The target was the competence protein from Falsibacillus albus.

Target sequence: MYNKREGGGFMEKKPYLVSQNTMALEPIYHEVFRTKIYDVQGIYYSTLTSMELLEAACLERGSDYSGRIKAVRRKLGYLKKTPLMISRHEMIYAFPTKSPEDYDNVWIFHRHIQSFQALRRKVVAVVFANEMTIEVNCSSYTFQTQREKTAQCLCHFSSPPFTKLHSSQKSNPVNT

Starting minibinder: GRRVRRRDDEFIFRFRDGGNSLNFVFVVSPDSDFDAVIEFAAEILPPEEAEEFARALREFERERRRRR

Here is the predicted structure of the unmutated complex.
């Protein structure tokens, strides 16, 4: 058994994996860097595209991107701008602001959204819980719709264990 | 279709700004054009931090050449 030579290393030798800390994936059009990653721990610049990052995140959790998209489409009927279920138990869900094939599509992670507001026609400012703010190119109606679709995915796939209601009362509707 | 690139060749370069807690992390593949990486970082980082990044990346490049 031969020991590896020590010394000489990389500054921080760790690939970025989409996690519960990931807030947004924004495309960059540069010959080397393809994605600006907004993370609660800082801003990461990756040589991978957003789709490559999402695919790696899905595969790490046991199945590929396209299979997860197909499941959401089949179960909930969201055929366009379909939200992505990355992890049920970590509750990691993301949605695109445009078609995933669009050059300025941004992936937003549902958990981290504090608020959003229209800045102007087809531009929304998104405020994350840590006060970081980004602008995305979609209408506020589209952003709200995507947020609601993703909340439905979270409810469906990460079903809370305490969803029973007292059936004998006039029930507060928990669903809607 | 699966489209998976080599992940083992991507490295995170990470440093803290002196008095600032904000992290800028560059995930850099060993196959990357390091001159282009440094040039990109200079557009993003304040000058002092960009110079520190450049020195660190050049040192990493030298270390890699010595091992090979």
């Amino acid at each position: 058994m031969y020991n590896k030579r020590e010394g000489g290393g990389f500054m921080e030798k760790k690939p970025y994996l989409v996690s519960q800390n990931t807030m947004a994936l924004e495309p960059i059009y540069h010959e080397v860097f393809r994605t600006k990653i907004y993370d609660v721990q800082g801003i990461y610049y990756s040589t991978l595209t957003s789709m490559e990052l999402l695919e790696a995140a899905c595969l790490e959790r046991g199945s590929d991107y396209s299979g997860r998209i197909k499941a959401v489409r089949r179960k909930l009927g969201y055929l366009k701008k379909t939200p992505l279920m990355i992890s049920r138990h970590e509750m990691i869900y993301a949605f695109p602001t445009k078609s995933p094939e669009d050059y300025d599509n941004v992936w937003i992670f549902h958990r981290h959204i504090q608020s959003f507001q229209a800045l102007r026609r087809k531009v929304v400012a998104v405020v994350f819980a840590n006060e970081m703010t980004i602008e995305v190119n979609c209408s506020s109606y589209t952003f709200q719709t995507q947020r609601e679709k993703t909340a439905q995915c979270l409810c469906h796939f990460s079903s809370p264990p305490f969803t029973k209601l007292h059936s004998s009362q006039k029930s507060n509707p928990v669903n809607t | 279709g699966r489209r998976v690139r080599r992940r083992d060749d991507e490295f995170i370069f990470r440093f803290r700004d002196g008095g600032n807690s904000l992290n800028f992390v560059f995930v850099v593949s060993p196959d990357s054009d390091f001159d282009a990486v440094i040039e990109f970082a200079a557009e993003i980082l304040p000058p002092e931090e960009a110079e520190e990044f450049a020195r660190a990346l050049r040192e990493f490049e030298r270390e890699r050449r010595r091992r090979r």

All the structures we'll discuss were computed rather than measured, so take every effect on binding as a prediction.

## Variant 1: I12->V

Let's begin in the binder's first strand, where I12->V left predicted binding about the same. The isoleucine had made a backbone hydrogen bond with target E12 and rested against target K14 and P15. Valine, one carbon smaller, only grazed E12. The binder also shifted, bringing its F11 against target M11, which may have offset the loss. The starting design stayed in place.

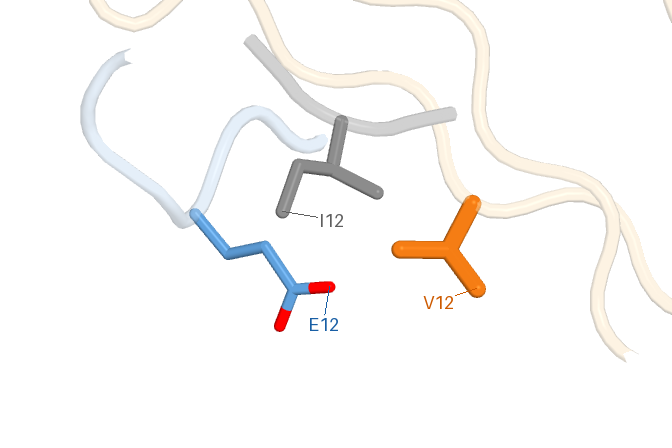
Binder mutation I12->V near target E12, with the old side chain in gray, the new one in orange and the target in blue. Throughout, dashed lines are the polar contacts of just the one model drawn; the text follows the consensus of the predictions, so the two can differ.

## Variant 2: E10->H

With E10->H, in the loop just before that strand, the modelled interaction got weaker. The glutamate had hydrogen-bonded to target T47 and lain against target L48. Histidine lacks its negative charge and flexible reach, which might matter here, but this variant could not be placed reliably on the target, so the explanation remained tentative.

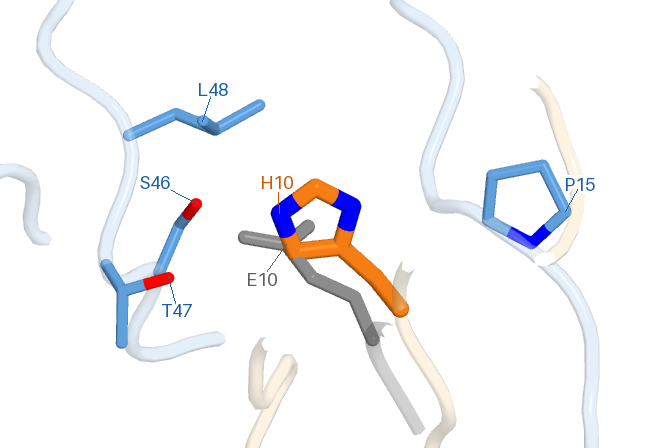
Binder mutation E10->H, with target P15, S46, T47 and L48.

## Variant 3: I12->Y

Back in the first strand, I12->Y made little difference to predicted binding. Tyrosine kept the backbone bond to target E12, added a hydrogen bond and packing with that residue, and still touched target K14. However, it gave up target P15, and binder V28 lost touch with target F33. The gains and losses plausibly cancelled, and isoleucine stayed.

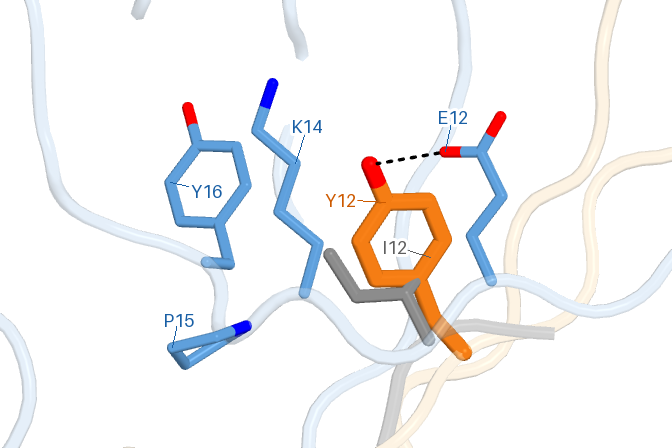
Binder mutation I12->Y beside target E12, K14, P15 and Y16.

## Variant 4: F40->H

In the binder's first helix, F40->H was predicted to impair binding. The phenylalanine had nestled among target I28, H30, F33 and Y45, a largely aromatic and hydrophobic patch. A smaller, more polar ring probably suited those neighbors less well. No dependable binding arrangement emerged for the histidine variant, though, so its own contacts were unknown.

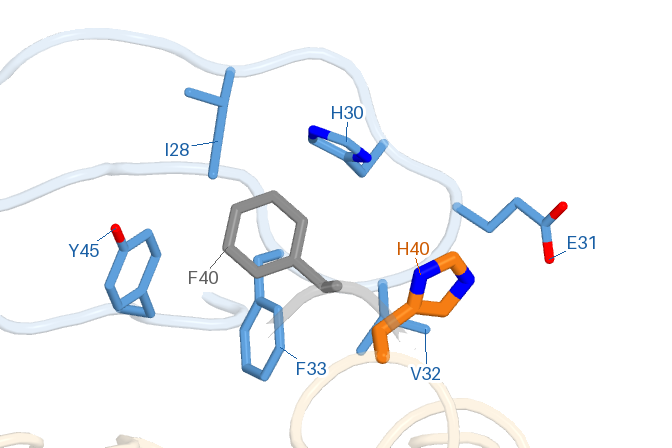
Binder mutation F40->H, with target I28, H30, F33 and Y45 among the residues drawn.

## Variant 5: S32->V

The variant carrying S32->V, in the loop between the second strand and first helix, was predicted to bind better. Serine had only brushed the target's V32 and T47, whereas the new valine packed against both, probably because its branched, nonpolar side chain covered them more fully.

Nearby, binder S29 gained hydrogen bonds to target T47, and binder A36 reached target V32. Binder D33 was no longer close to the like charge of target E31, although binder F40 lost contact with target I28. This became the best design so far.

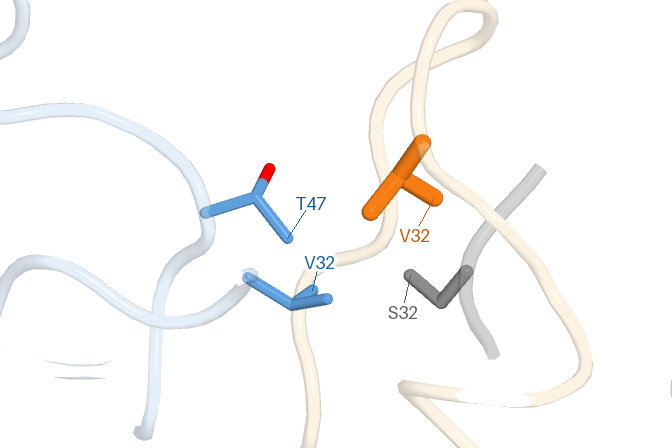
Binder mutation S32->V next to the target's V32 and T47.

## Variant 6: R14->W and E49->T

Together, R14->W in the first strand and E49->T in the second helix weakened the modelled interaction. Despite lying near positively charged target K14, the arginine had formed a salt bridge with target E12, a hydrogen bond to target Y44, and backbone and packing contacts with target F10. Tryptophan merely skimmed target Q41.

Binder position 49 lost only a faint touch on target G7, while binder R7 came away from target P15. Losing the arginine's network seemed the likelier cause, but neither mutation was tried alone.

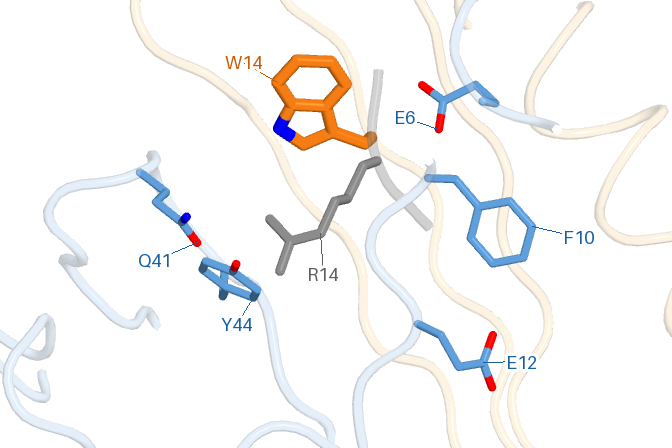
Binder mutation R14->W, with target E6, F10, E12, Q41 and Y44.

## Variant 7: F24->I

In the second strand, F24->I was predicted to improve binding. Phenylalanine had touched target I43 and Y45, and isoleucine kept only Y45. But binder L22 now reached target M132, and binder N23 gained a backbone bond with target Q41, even as binder D33 returned near target E31.

This binder strand paired with a strand of the target, and a more compact side chain may have let the two settle together. The mutation joined S32->V in the best design so far.

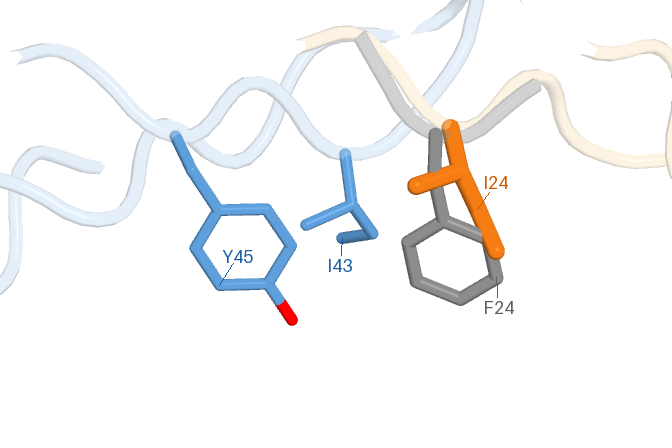
Binder mutation F24->I alongside target I43 and Y45.

## Variant 8: L22->R

Predicted binding hardly moved with L22->R, in the loop leading into the second strand. Leucine had lain against target G42 and M132, and arginine retained the M132 contact. Its long hydrocarbon stem could presumably stand in for part of leucine, while its charge found no partner. The mutation was not kept.

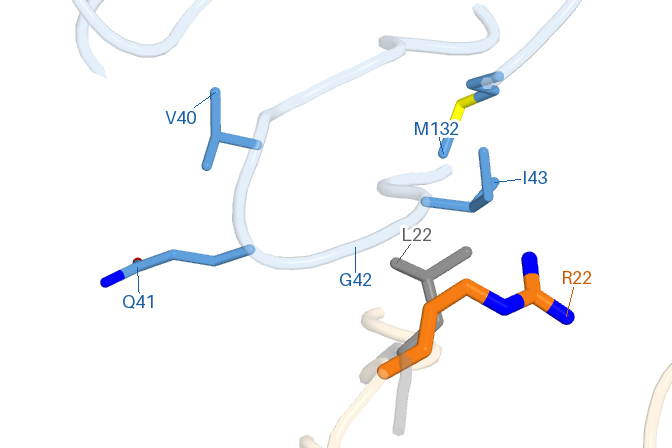
Binder mutation L22->R near target V40, Q41, G42, I43 and M132.

## Variant 9: L22->M and I24->N

Pairing L22->M in that loop with I24->N in the second strand left the modelled interaction essentially unchanged. Methionine held on to target G42 and M132 and added target I43. Asparagine made only glancing contact with target I43 and Y45, where isoleucine had packed against Y45, and binder N23 lost its backbone pairing with target Q41. One mutation may have compensated for the other, and neither was carried forward.

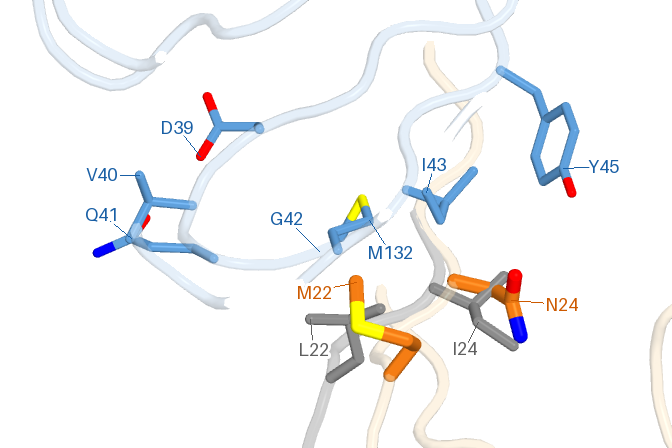
Binder mutations L22->M and I24->N, with target residues including Q41, G42, I43, Y45 and M132.

## Variant 10: I24->D and V32->A

A binder with I24->D in the second strand and V32->A in the following loop was predicted to bind more weakly. Aspartate still touched target Y45, but alanine lost target V32 and scarcely reached target T47. Binder N23 lost its hydrogen bonds to target Q41, binder L22 traded target M132 for Q41, and binder F60 picked up target K13.

Putting a charge against an aromatic ring could have been costly, as could trimming the loop's packing. The paired mutations left those possibilities unresolved.

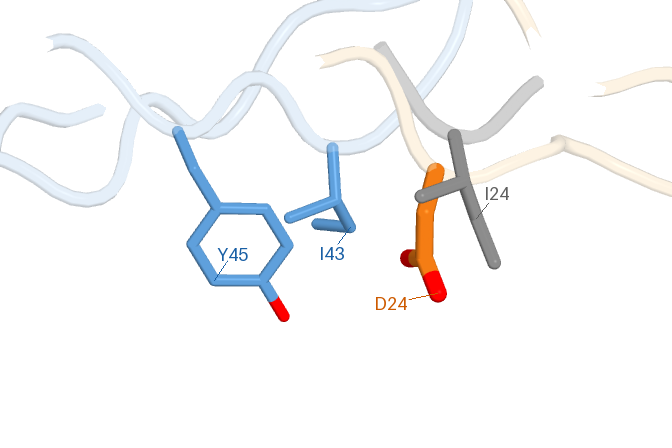
Binder mutation I24->D beside target I43 and Y45.

## Variant 11: N23->D and V27->I

With N23->D and V27->I, both in the second strand, the modelled interaction got far stronger. Yet locally, little changed. Aspartate kept the backbone pairing with target Q41 and I43, dropping asparagine's additional bond to Q41. Isoleucine, like valine, lay against target Y16, Y44 and S46 and made backbone bonds with target Y45 and T47.

Farther off, binder I12 and R14 gained packing against target E12, and binder R16 against target F10. Binder E10 let go of target K14 and L48, and binder I12 also left K14.

Isoleucine's extra carbon may have filled space better, and aspartate's charge may have helped position the arginine-bearing strand next door. Neither mutation could be credited alone, and both entered the best design so far.

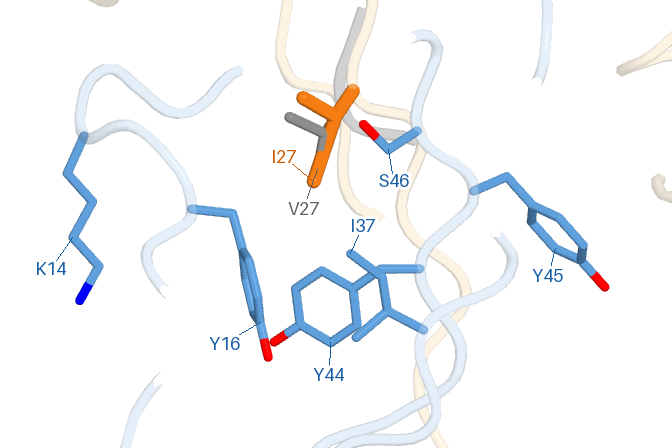
Binder mutation V27->I, with target K14, Y16, I37, Y44, Y45 and S46.

## Variant 12: D23->F

In the same strand, D23->F gave a variant predicted to bind far worse. The backbone bonds to target Q41 and I43 survived, so they did not explain the drop. In the first strand, binder F13 lost target G9 and F10, and binder R14 lost its packing against target E12, while binder F11 and I12 gained target K13 and K14, respectively. Swapping a small acid for a bulky ring may thus have disturbed the neighboring strand.

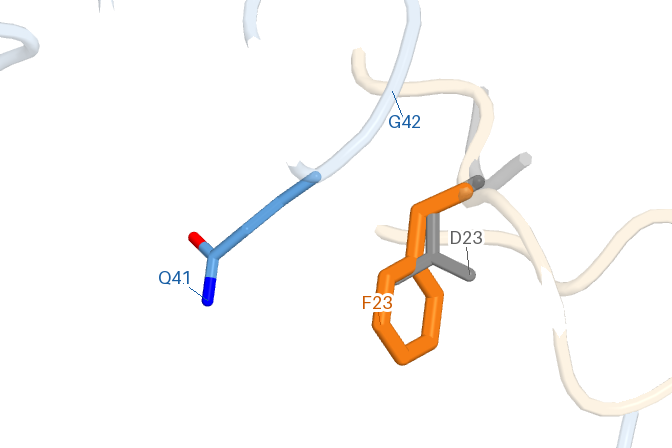
Binder mutation D23->F near target Q41 and G42.

## Variant 13: L22->R

The loop mutation L22->R came up again, now alongside binder D23 and I27, and predicted binding stayed about level. This time arginine gave up leucine's packing against both target G42 and M132, but formed a backbone hydrogen bond with target Q41. That looked like an even exchange at a tolerant position, and leucine remained.

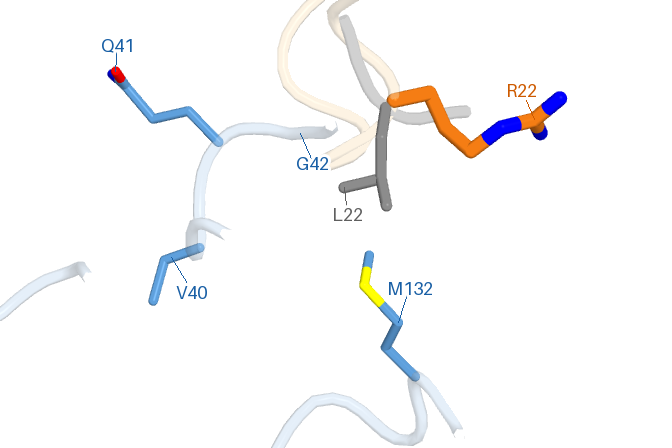
Binder mutation L22->R, with target V40, Q41, G42 and M132.

## Variant 14: R7->V

In the loop near the binder's amino terminus, R7->V was predicted to impair binding severely. Arginine had stretched along target P15 and L48 and hydrogen-bonded to the backbone of target Y16. Valine touched target P15 and A56, but its side chain could offer no such bond.

Binder F13 also lost target G9 and F10, and binder R14 its packing against target E12, although binder E10 and I12 regained some contact. Arginine's length and polar tip probably helped anchor this whole segment.

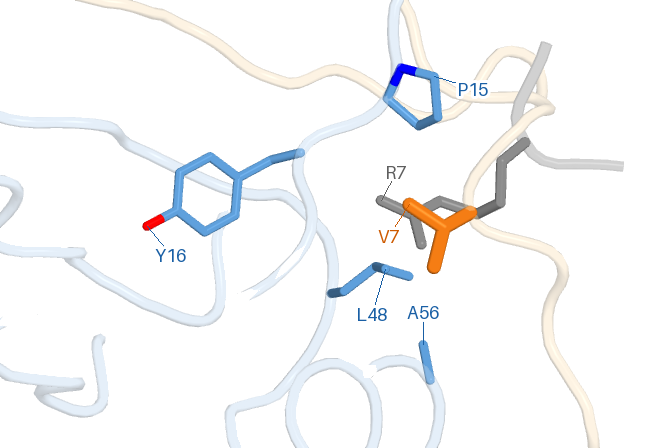
Binder mutation R7->V among target P15, Y16, L48 and A56.

## Variant 15: V37->A

Shortening a side chain in the first helix with V37->A had no appreciable effect on predicted binding. Valine had contacted target V32 and F33. Alanine kept F33, and binder V28 gained contact with target T47. The extra bulk was apparently dispensable, but the best design so far kept its valine.

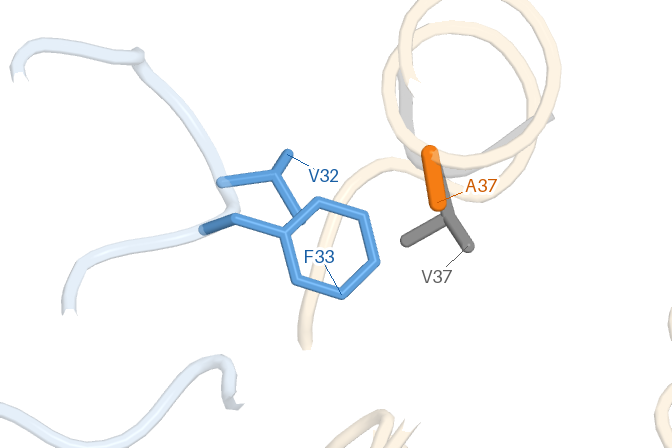
Binder mutation V37->A beside the target's V32 and F33.

## Variant 16: R7->V and E39->D

When R7->V in the amino-terminal loop came with E39->D in the first helix, the modelled interaction became much weaker. Valine made no lasting contact, forfeiting arginine's hold on target P15, Y16 and L48. Binder position 39 had no stable target partner before or after.

Binder I24 also lost target Y45, while binder E10 and I27 gained contacts with target L48 and T47, respectively. Since R7->V alone had caused a large predicted loss, it was probably responsible here too.

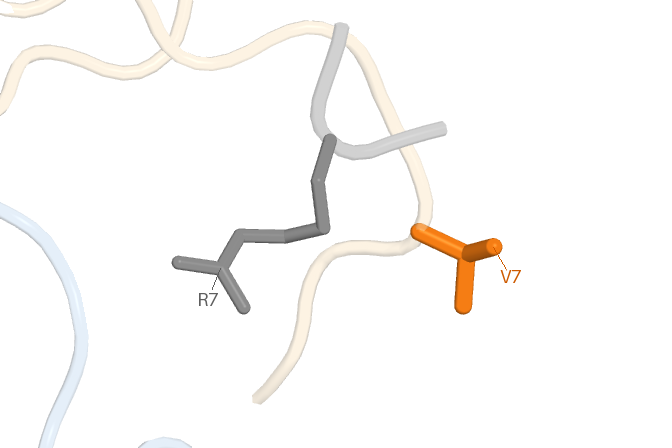
Binder mutation R7->V, with the old binder overlaid on the new pose and no target residue near enough to draw.

## Variant 17: D23->F and D33->N

The variant combining D23->F in the second strand with D33->N in the following loop was predicted to bind far more weakly. Asparagine replaced a like-charge encounter with target E31 by a hydrogen bond, which would ordinarily be welcome. Phenylalanine kept the backbone bonds to target Q41 and I43.

However, binder F13 again lost target G9 and F10, and binder R14 its packing against target E12. This echoed D23->F alone, suggesting that its cost outweighed any benefit from asparagine.

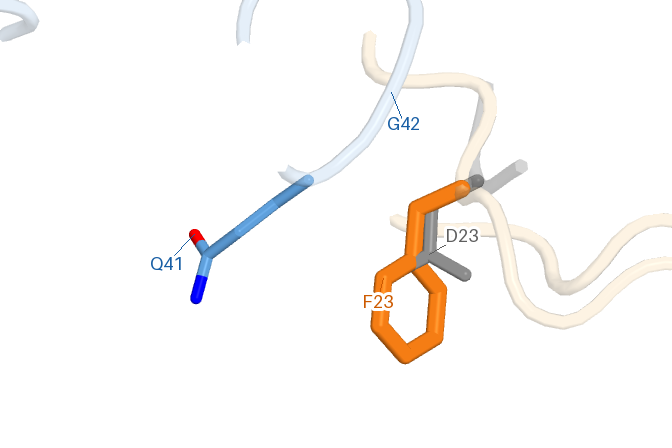
Binder mutation D23->F, with target Q41 and G42.

## Variant 18: S29->P and I44->V

Introducing S29->P just after the second strand and I44->V in the first helix was predicted to impair binding greatly. Serine had hydrogen-bonded to target T47 through both backbone and side chain. Proline, with neither an amide hydrogen nor a hydroxyl, simply leaned on it. Valine preserved isoleucine's contact with target Y45.

The binder shifted, its L22 gaining target Q41, its R7 losing target P15 and Y16, and its F13 losing target G9. Proline seemed the likelier cause, though it was never tried alone.

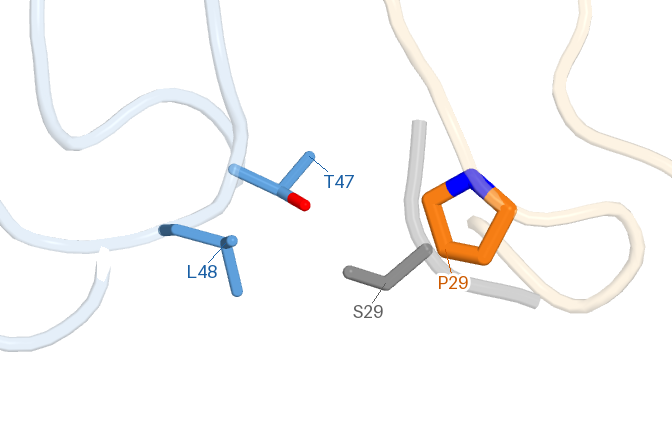
Binder mutation S29->P next to target T47 and L48.

## What the predictions favored

The best design overall carried N23->D, F24->I, V27->I and S32->V, and was predicted to bind far more tightly than the starting design.

Final sequence: GRRVRRRDDEFIFRFRDGGNSLDIVFIVSPDVDFDAVIEFAAEILPPEEAEEFARALREFERERRRRR

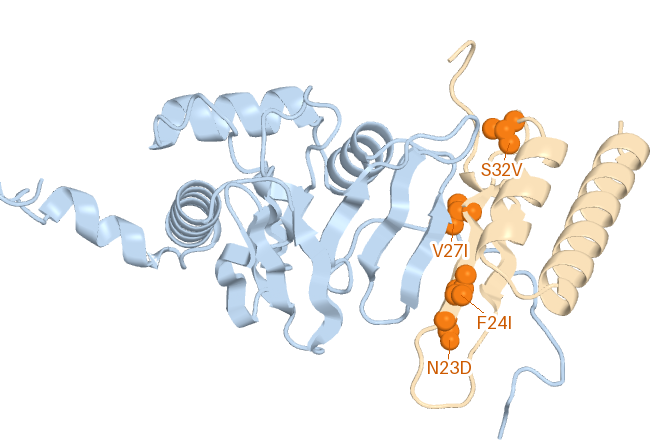
The final complex, with the target in pale blue, the binder in pale orange and side chains that differ from the start as orange spheres.

So what did this target want? The predictions favored a binder strand whose positions 23, 25 and 27 paired with the backbone of target Q41, I43, Y45 and T47. Aspartate at 23 with isoleucine at 27 was the best combination tried, and isoleucine was preferred over phenylalanine at 24.

Around that strand, the models favored nonpolar packing from binder F40 against target I28, H30, F33 and Y45, and from binder V32 against target V32 and T47. They also favored polar anchors: binder R7 reaching the backbone of target Y16, binder R14 engaging target E12 and Y44, and binder S29 bonding to target T47, although the evidence for R14 and S29 came from paired mutations. Binder F13 lay along target G9 to M11, and some of that contact disappeared in most of the largest predicted losses.

Binder positions 12, 22 and 37 tolerated the replacements tried. The predictions argued against valine at 7, histidine at 10 or 40, and phenylalanine at 23, and, less certainly, against tryptophan at 14, proline at 29, and aspartate at 24 combined with alanine at 32.